User: The target is the HPr-rel-A system PqqD family peptide chaperone from Saprospirales.

Target sequence: MPDDPKLPSQKAPAMKLNPNIALSESGFLFHASTGDSYTVNPTGLHILQLIRQERSIQEIEETLTETYDLGELQAKEDVHDYLQYLRQLKIVIDE

Starting minibinder: LLPPSEDDRGYLDGPYHFVYRDGRLVVLRDGREASEQTQRDVRAIQRRFPDYFRRLRAALAAEAQ

Folding the sequences together gives this model.
């Protein structure tokens, strides 16, 4: 009956979208804490939506490989670099 | 649907800032207003963060004086 409660510290720090981020379905992003705005291309928007849904890094990489026809190594590198940048801008944070 | 990436900066373009133009808050990109869809998104975001944009509008309006 109880649904799947989150296991304590079972995985590496989960990333989530900073709650002070407003993200539109068309790829406009506003960071309420800094006052900065950004545009995101369709692939970048898709990744952010998966992060907002709390998908794992592996699920994000699989989505890139399947949806955008990226090689598996390229998807891992792209996700790594993008997430590093999003963390630097505080768009993505650890739980 | 646009291609995934042209320059590898993580699919994100910015930062851009709000300015006061023609009596309203807009986002500029290279001296031009962002797309029509972005302007609609800006209005929706203003409704989600009303205190922030109230203060921003006052600050930018004072500078325009």

Advisor: All structures and binding effects discussed here are predicted, not measured.

User: What do the binder replacements L12F and D13V do? Leu12 touches target Tyr38, Val40 and Tyr85, while Asp13 pairs backbones with target Thr39.

Advisor: This variant ranks much lower, so the starting design remains the baseline. No reliable bound arrangement emerges, leaving the cause unclear.

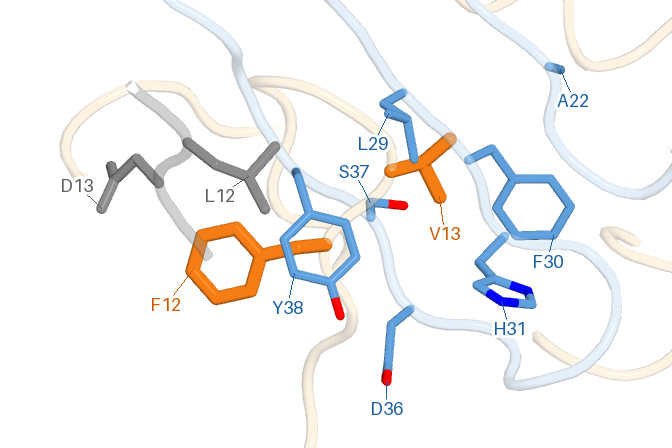
L12F and D13V overlaid on the earlier pose near target Phe30 and Tyr38, with old side chains gray, new ones orange and target residues blue. In every panel, a dashed line is a polar contact in that particular model; only those that persist from model to model count as bonds in the text.

User: What about F18K and I45L? Both original residues touch target Phe30, and Ile45 also meets target Ala22 and Phe28.

Advisor: Binding is less likely, by the model, and the pose is uncertain. Charged lysine may suit this hydrophobic patch poorly.

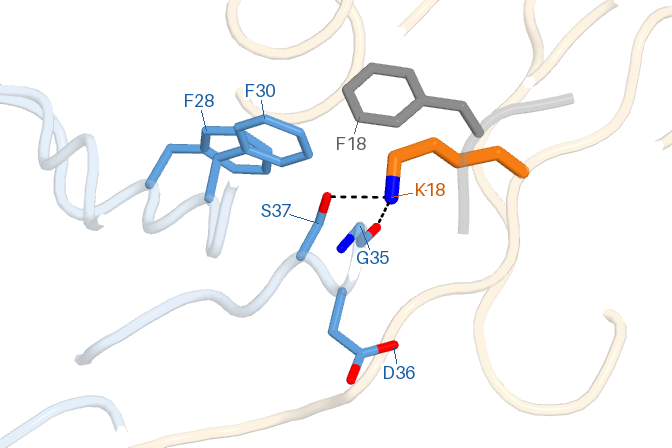
F18K near target Phe28 and Phe30.

User: And R9T with T38I? Arg9 grazes target Tyr85, and Thr38 rests on target Phe28.

Advisor: The pair ranks much higher and becomes the baseline. Thr9 hydrogen-bonds to target Asp78, and Ile38 contacts target Phe28 and Thr39. The binder backbone at Asp8 and Gly10 gains hydrogen bonds to target Thr43, with Asp8 also reaching target Asn41. Better loop anchoring and a greasier helix surface may both contribute.

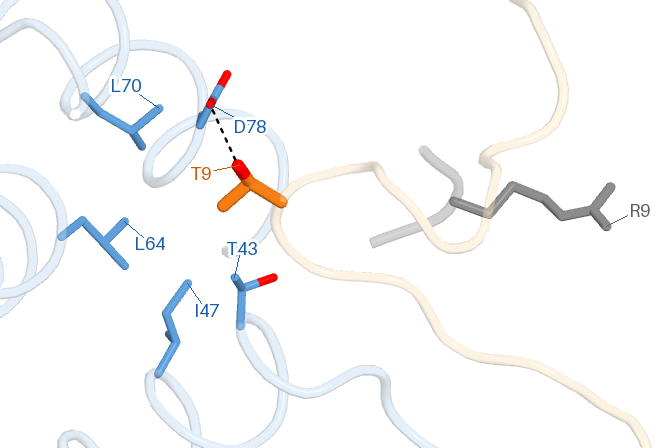
R9T near target Thr43 and Asp78, with the old binder overlaid on the new pose.

User: How do P15M and Y16L fare? Pro15 brushes target Ser37. Tyr16 lies against target Phe28, Ser37, Tyr38 and Thr39, hydrogen-bonding to Thr39.

Advisor: They are expected to hurt considerably. Met15 reaches target Tyr38, and Leu16 keeps tyrosine's neighbors but loses the Thr39 bond. The binder shifts and sheds hydrogen bonds from its Asp8 and Thr9, which may explain the drop.

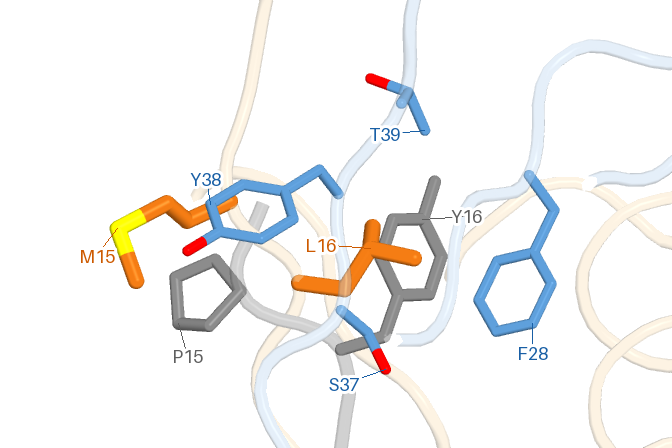
Y16L and P15M beside target Phe28, Ser37 and Tyr38.

User: What about D13I and Q37L? Asp13 pairs with the target's Thr39 backbone, and Gln37 touches target Ser26.

Advisor: The variant ranks far lower, with no dependable pose. Branched, hydrophobic isoleucine might distort the binder loop, though Leu37 could also be responsible.

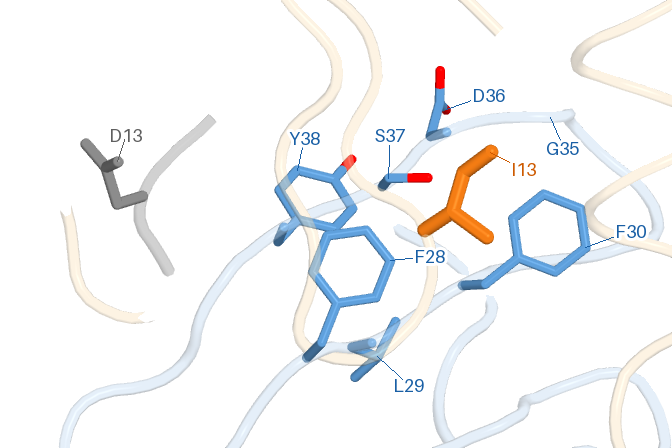
D13I overlaid on the earlier pose near target Ser37 and Tyr38.

User: And Y16L with V42P? Tyr16 covers the target strand around Ser37, and both original residues touch target Phe28.

Advisor: By the model, this variant is much less likely to bind, and its placement is unresolved. Proline probably disturbs the binder's first helix, perhaps compounding the loss of tyrosine.

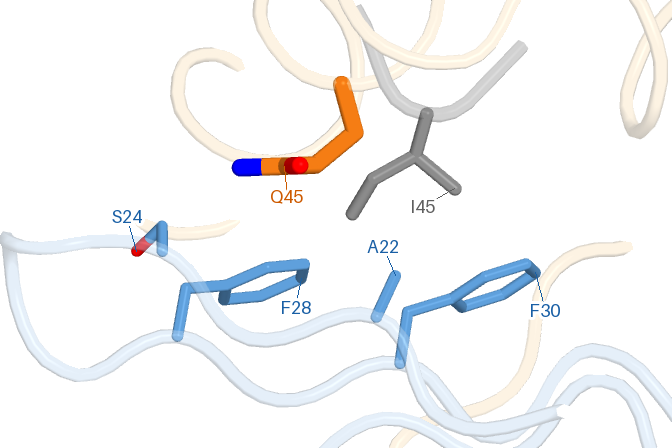
I45Q beside target Ala22, Phe28 and Phe30.

User: That describes two different variants. Taking them in order, what happens with F18V and I45Q? Phe18 touches target Phe30, while Ile45 spans target Ala22, Phe28 and Phe30.

Advisor: That pair ranks far lower. The pose moves, Val18 only skims target Gly35, and Gln45 retains just target Phe28. Uncovering target Phe30 is a plausible cost. Y16L with V42P follows it, and neither changes the baseline.

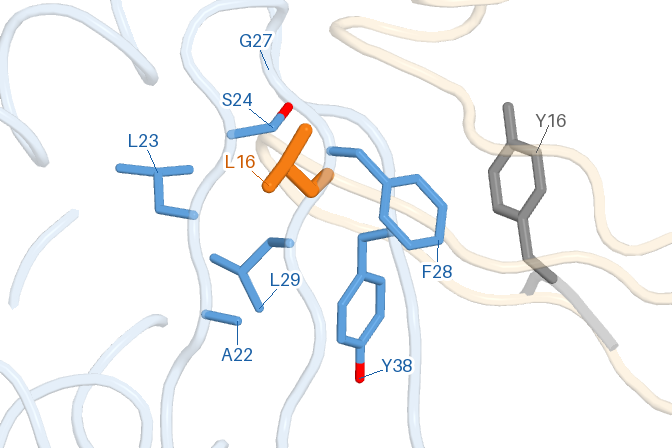
Y16L overlaid on the earlier pose near target Phe28 and Tyr38.

User: What do D7S and L12F do? Asp7 has no lasting contact, and Leu12 meets target Tyr38, Val40 and Tyr85.

Advisor: They are expected to help, and both join the baseline. Ser7 stays free, while Phe12 additionally reaches target Tyr82, Leu86 and Ile91. Binder Arg48 gains hydrogen bonds to the target backbone. Fuller packing by the ring is a likely reason, suggesting that D13V was the earlier problem, though neither variant isolates L12F.

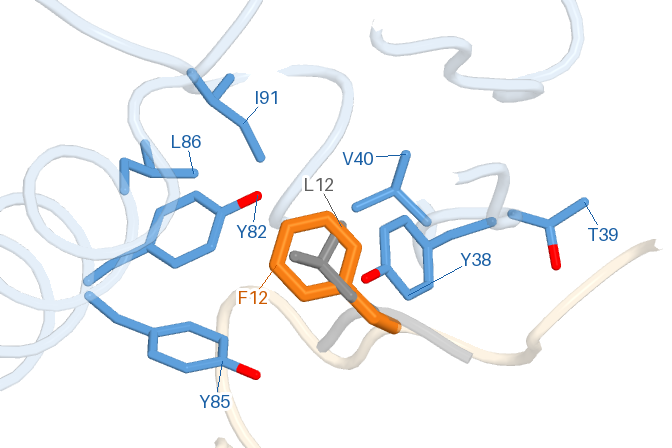
L12F among target Tyr38, Tyr82, Tyr85, Leu86 and Ile91.

User: How about P3Q and Y16G? Pro3 grazes target Tyr85, and Tyr16 covers target Phe28 and Ser37 through Thr39.

Advisor: The variant ranks much lower. Gln3's backbone bonds to target Tyr85, but Gly16 offers only backbone bonds to target Ser37. Losing the ring's packing probably matters.

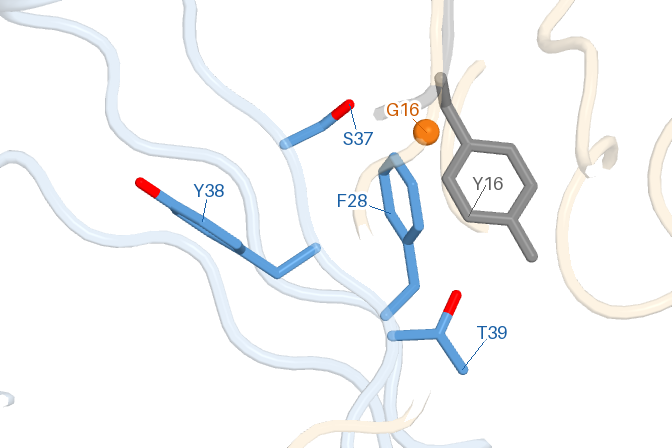
Y16G beside target Phe28, Ser37 and Thr39.

User: And P4E with T9S? Pro4 touches target Tyr85, while Thr9 touches target Thr43 and bonds to target Asp78.

Advisor: The ranking is essentially unchanged, and the baseline stays. Neither new residue holds a contact, but binder Tyr11 gains target Tyr82 and binder Phe12 gains target Leu89, possibly compensating.

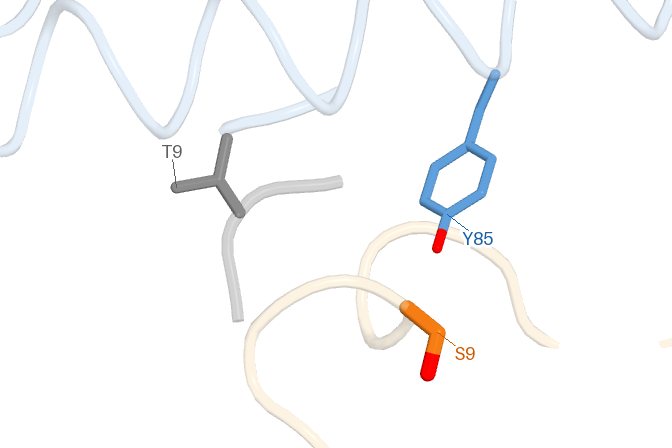
T9S with target Tyr85, the old binder overlaid on the new pose.

User: What about D13Y and R48F? Asp13 pairs with target Thr39. Arg48 bonds to the backbones of target Pro19 and Ile21 and touches target Ala22.

Advisor: These are expected to hurt badly, and no trustworthy pose results. Phenylalanine cannot supply arginine's side-chain hydrogen bonds, and tyrosine might upset the loop.

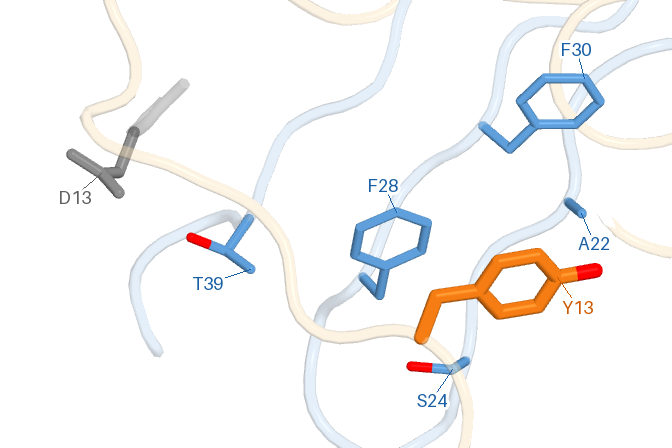
D13Y overlaid on the earlier pose near target Phe28 and Thr39.

User: And P15T with R48N? Pro15 skims target Ser37, and Arg48 holds the target backbone at Pro19 and Ile21.

Advisor: Binding becomes much less likely, by the model, with no settled placement. Asparagine may be too short to reach that backbone, although losing proline could also loosen the loop.

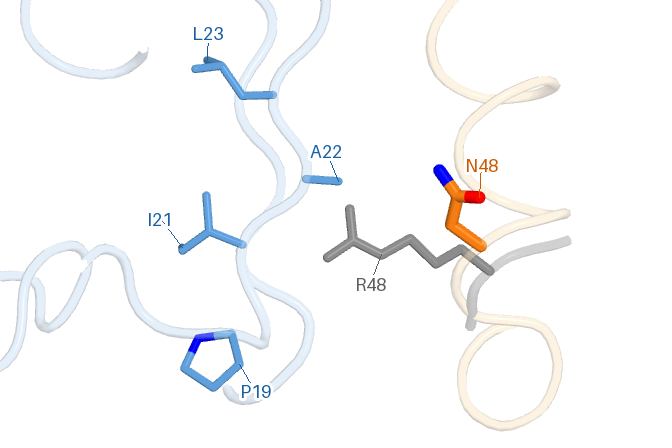
R48N near target Pro19, Ile21 and Ala22.

User: What happens with R48K and Y52F? Arg48 makes those same bonds, and Tyr52 touches target Phe30 and Gly35.

Advisor: This variant ranks lower. Phe52 keeps both contacts, but Lys48 merely brushes target Ile21 and Ala22. Positive charge alone seems insufficient to replace arginine.

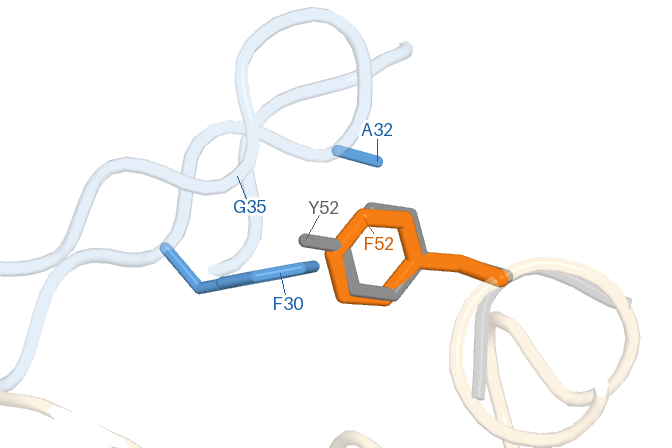
Y52F beside target Phe30, Ala32 and Gly35.

User: How about F12L and R48F? Phe12 fills the target pocket around Val40 and Leu86, while Arg48 bonds to target Pro19 and Ile21.

Advisor: Together they rank far lower. Leu12 misses target Tyr82, Leu86 and Ile91, and Phe48 finds no stable partner. Both losses plausibly contribute.

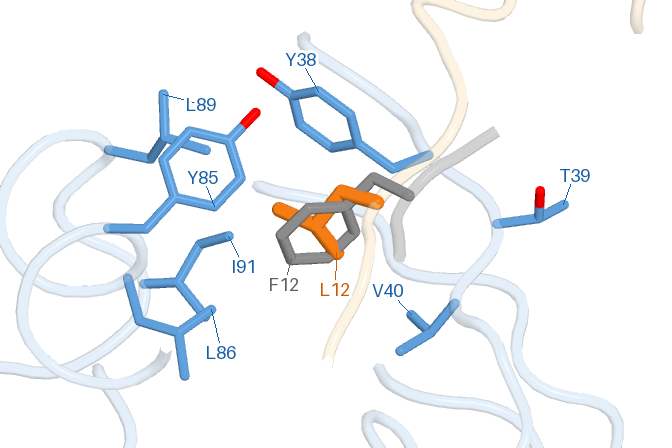
F12L among target Tyr38, Val40, Tyr85 and Leu86.

User: And T9W with D41N? Thr9 hydrogen-bonds to target Asp78, and binder Asp41 to target Ser24 and Ser26.

Advisor: The pair is expected to hurt greatly, and the pose is indeterminate. Tryptophan may crowd the loop, or neutral asparagine may hold the serines less well.

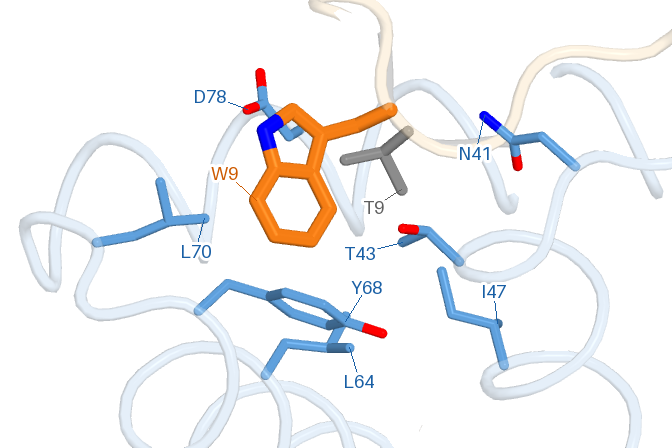
T9W near target Thr43, Ile47 and Asp78.

User: What about T9S and I45A? Thr9 contacts target Thr43 and Asp78, and Ile45 spans target Ala22, Phe28 and Phe30.

Advisor: It ranks much lower. Ser9 disengages, and Ala45 keeps only target Phe30. Since T9S was tolerated alongside P4E, shrinking Ile45 is the likelier cause.

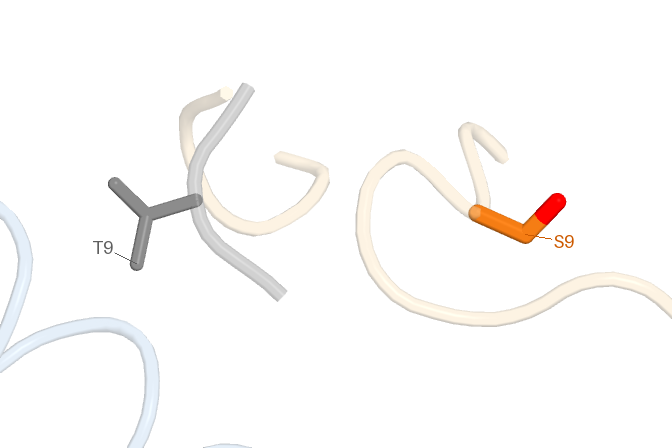
T9S, with the old binder overlaid on the new pose.

User: What do D8E and Y11K do? Both original residues bond through their backbones to target Asn41, and Tyr11 also leans against it.

Advisor: This variant is more likely to bind, by the model, and becomes the baseline. The backbone bonds persist, binder Gly10 gains a hydrogen bond to target Tyr82, and binder Phe12 reaches target Leu29, although binder Tyr16 loses its bond to target Thr39. The loop may sit better, but the new side chains' own contacts do not explain the gain.

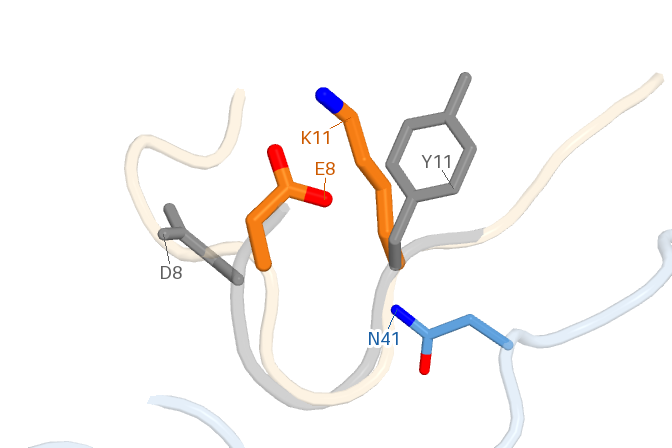
Y11K and D8E beside target Asn41.

User: And P3A with G10A? Pro3 rests on target Tyr85, and Gly10's backbone bonds to target Asn41 and Tyr82.

Advisor: They rank far lower. Ala3 loses contact, and Ala10 touches target Thr43 and Tyr82 without glycine's hydrogen bonds. The added methyl may force a less suitable loop shape.

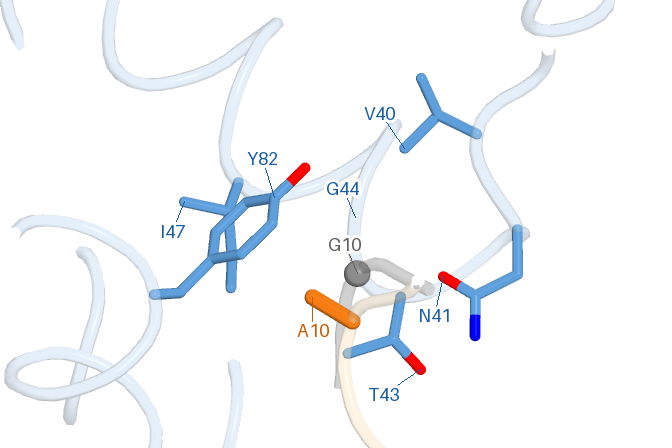
G10A near target Asn41, Thr43 and Tyr82.

User: How about P3V and Y52M? Pro3 touches target Tyr85, and Tyr52 touches target Phe30 and Gly35.

Advisor: These are expected to hurt substantially. Met52 meets target Asn20, Ala22, Phe30 and Ala32, but Val3 disengages and binder Gly10 loses its bond to target Tyr82. A less settled loop may outweigh methionine's new contacts.

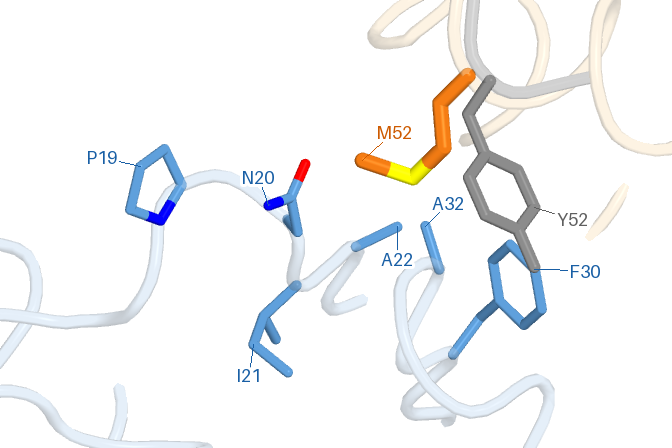
Y52M near target Asn20, Phe30 and Ala32, with the old binder overlaid on the new pose.

User: Which design ranks highest overall?

Advisor: The baseline carrying D7S, D8E, R9T, Y11K, L12F and T38I. It ranks far above the start and has a confidently predicted interface.

Final sequence: LLPPSESETGKFDGPYHFVYRDGRLVVLRDGREASEQIQRDVRAIQRRFPDYFRRLRAALAAEAQ

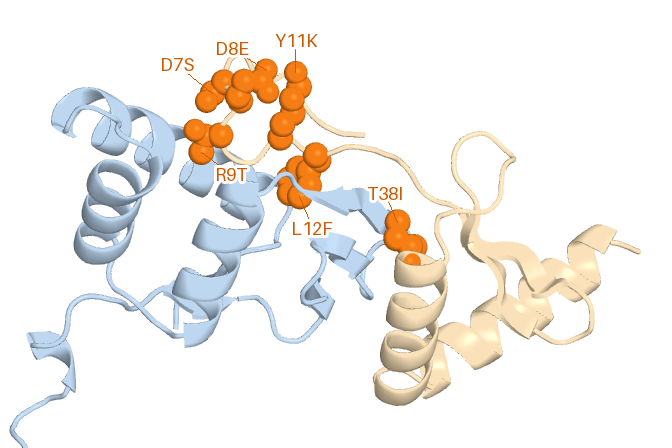
The final complex, with the target pale blue, the binder pale orange and changed side chains as orange spheres.

User: What does this target want from a binder?

Advisor: The predictions favor aromatic packing supported by backbone hydrogen bonds. Binder Phe12 fills the target pocket around Val40, Tyr85 and Leu86, and binder Tyr16 covers the strand at target Ser37. Bulky hydrophobic binder residues, notably Phe18 and Ile45, cover target Phe28 and Phe30. Binder Arg48 reaches exposed target backbone, and binder Asp41 engages target Ser24 and Ser26. The binder loop, with Gly10 and Asp13, hydrogen-bonds along target Thr39 and Asn41, while binder Pro3 rests on target Tyr85.

In the binder, the predictions disfavor hydrophobic residues at 13, removing the rings at 16 or 18, replacing Pro3, Gly10, Ile45 or Arg48, and putting proline in the first helix. Because replacements come in pairs, each single-position preference remains an inference.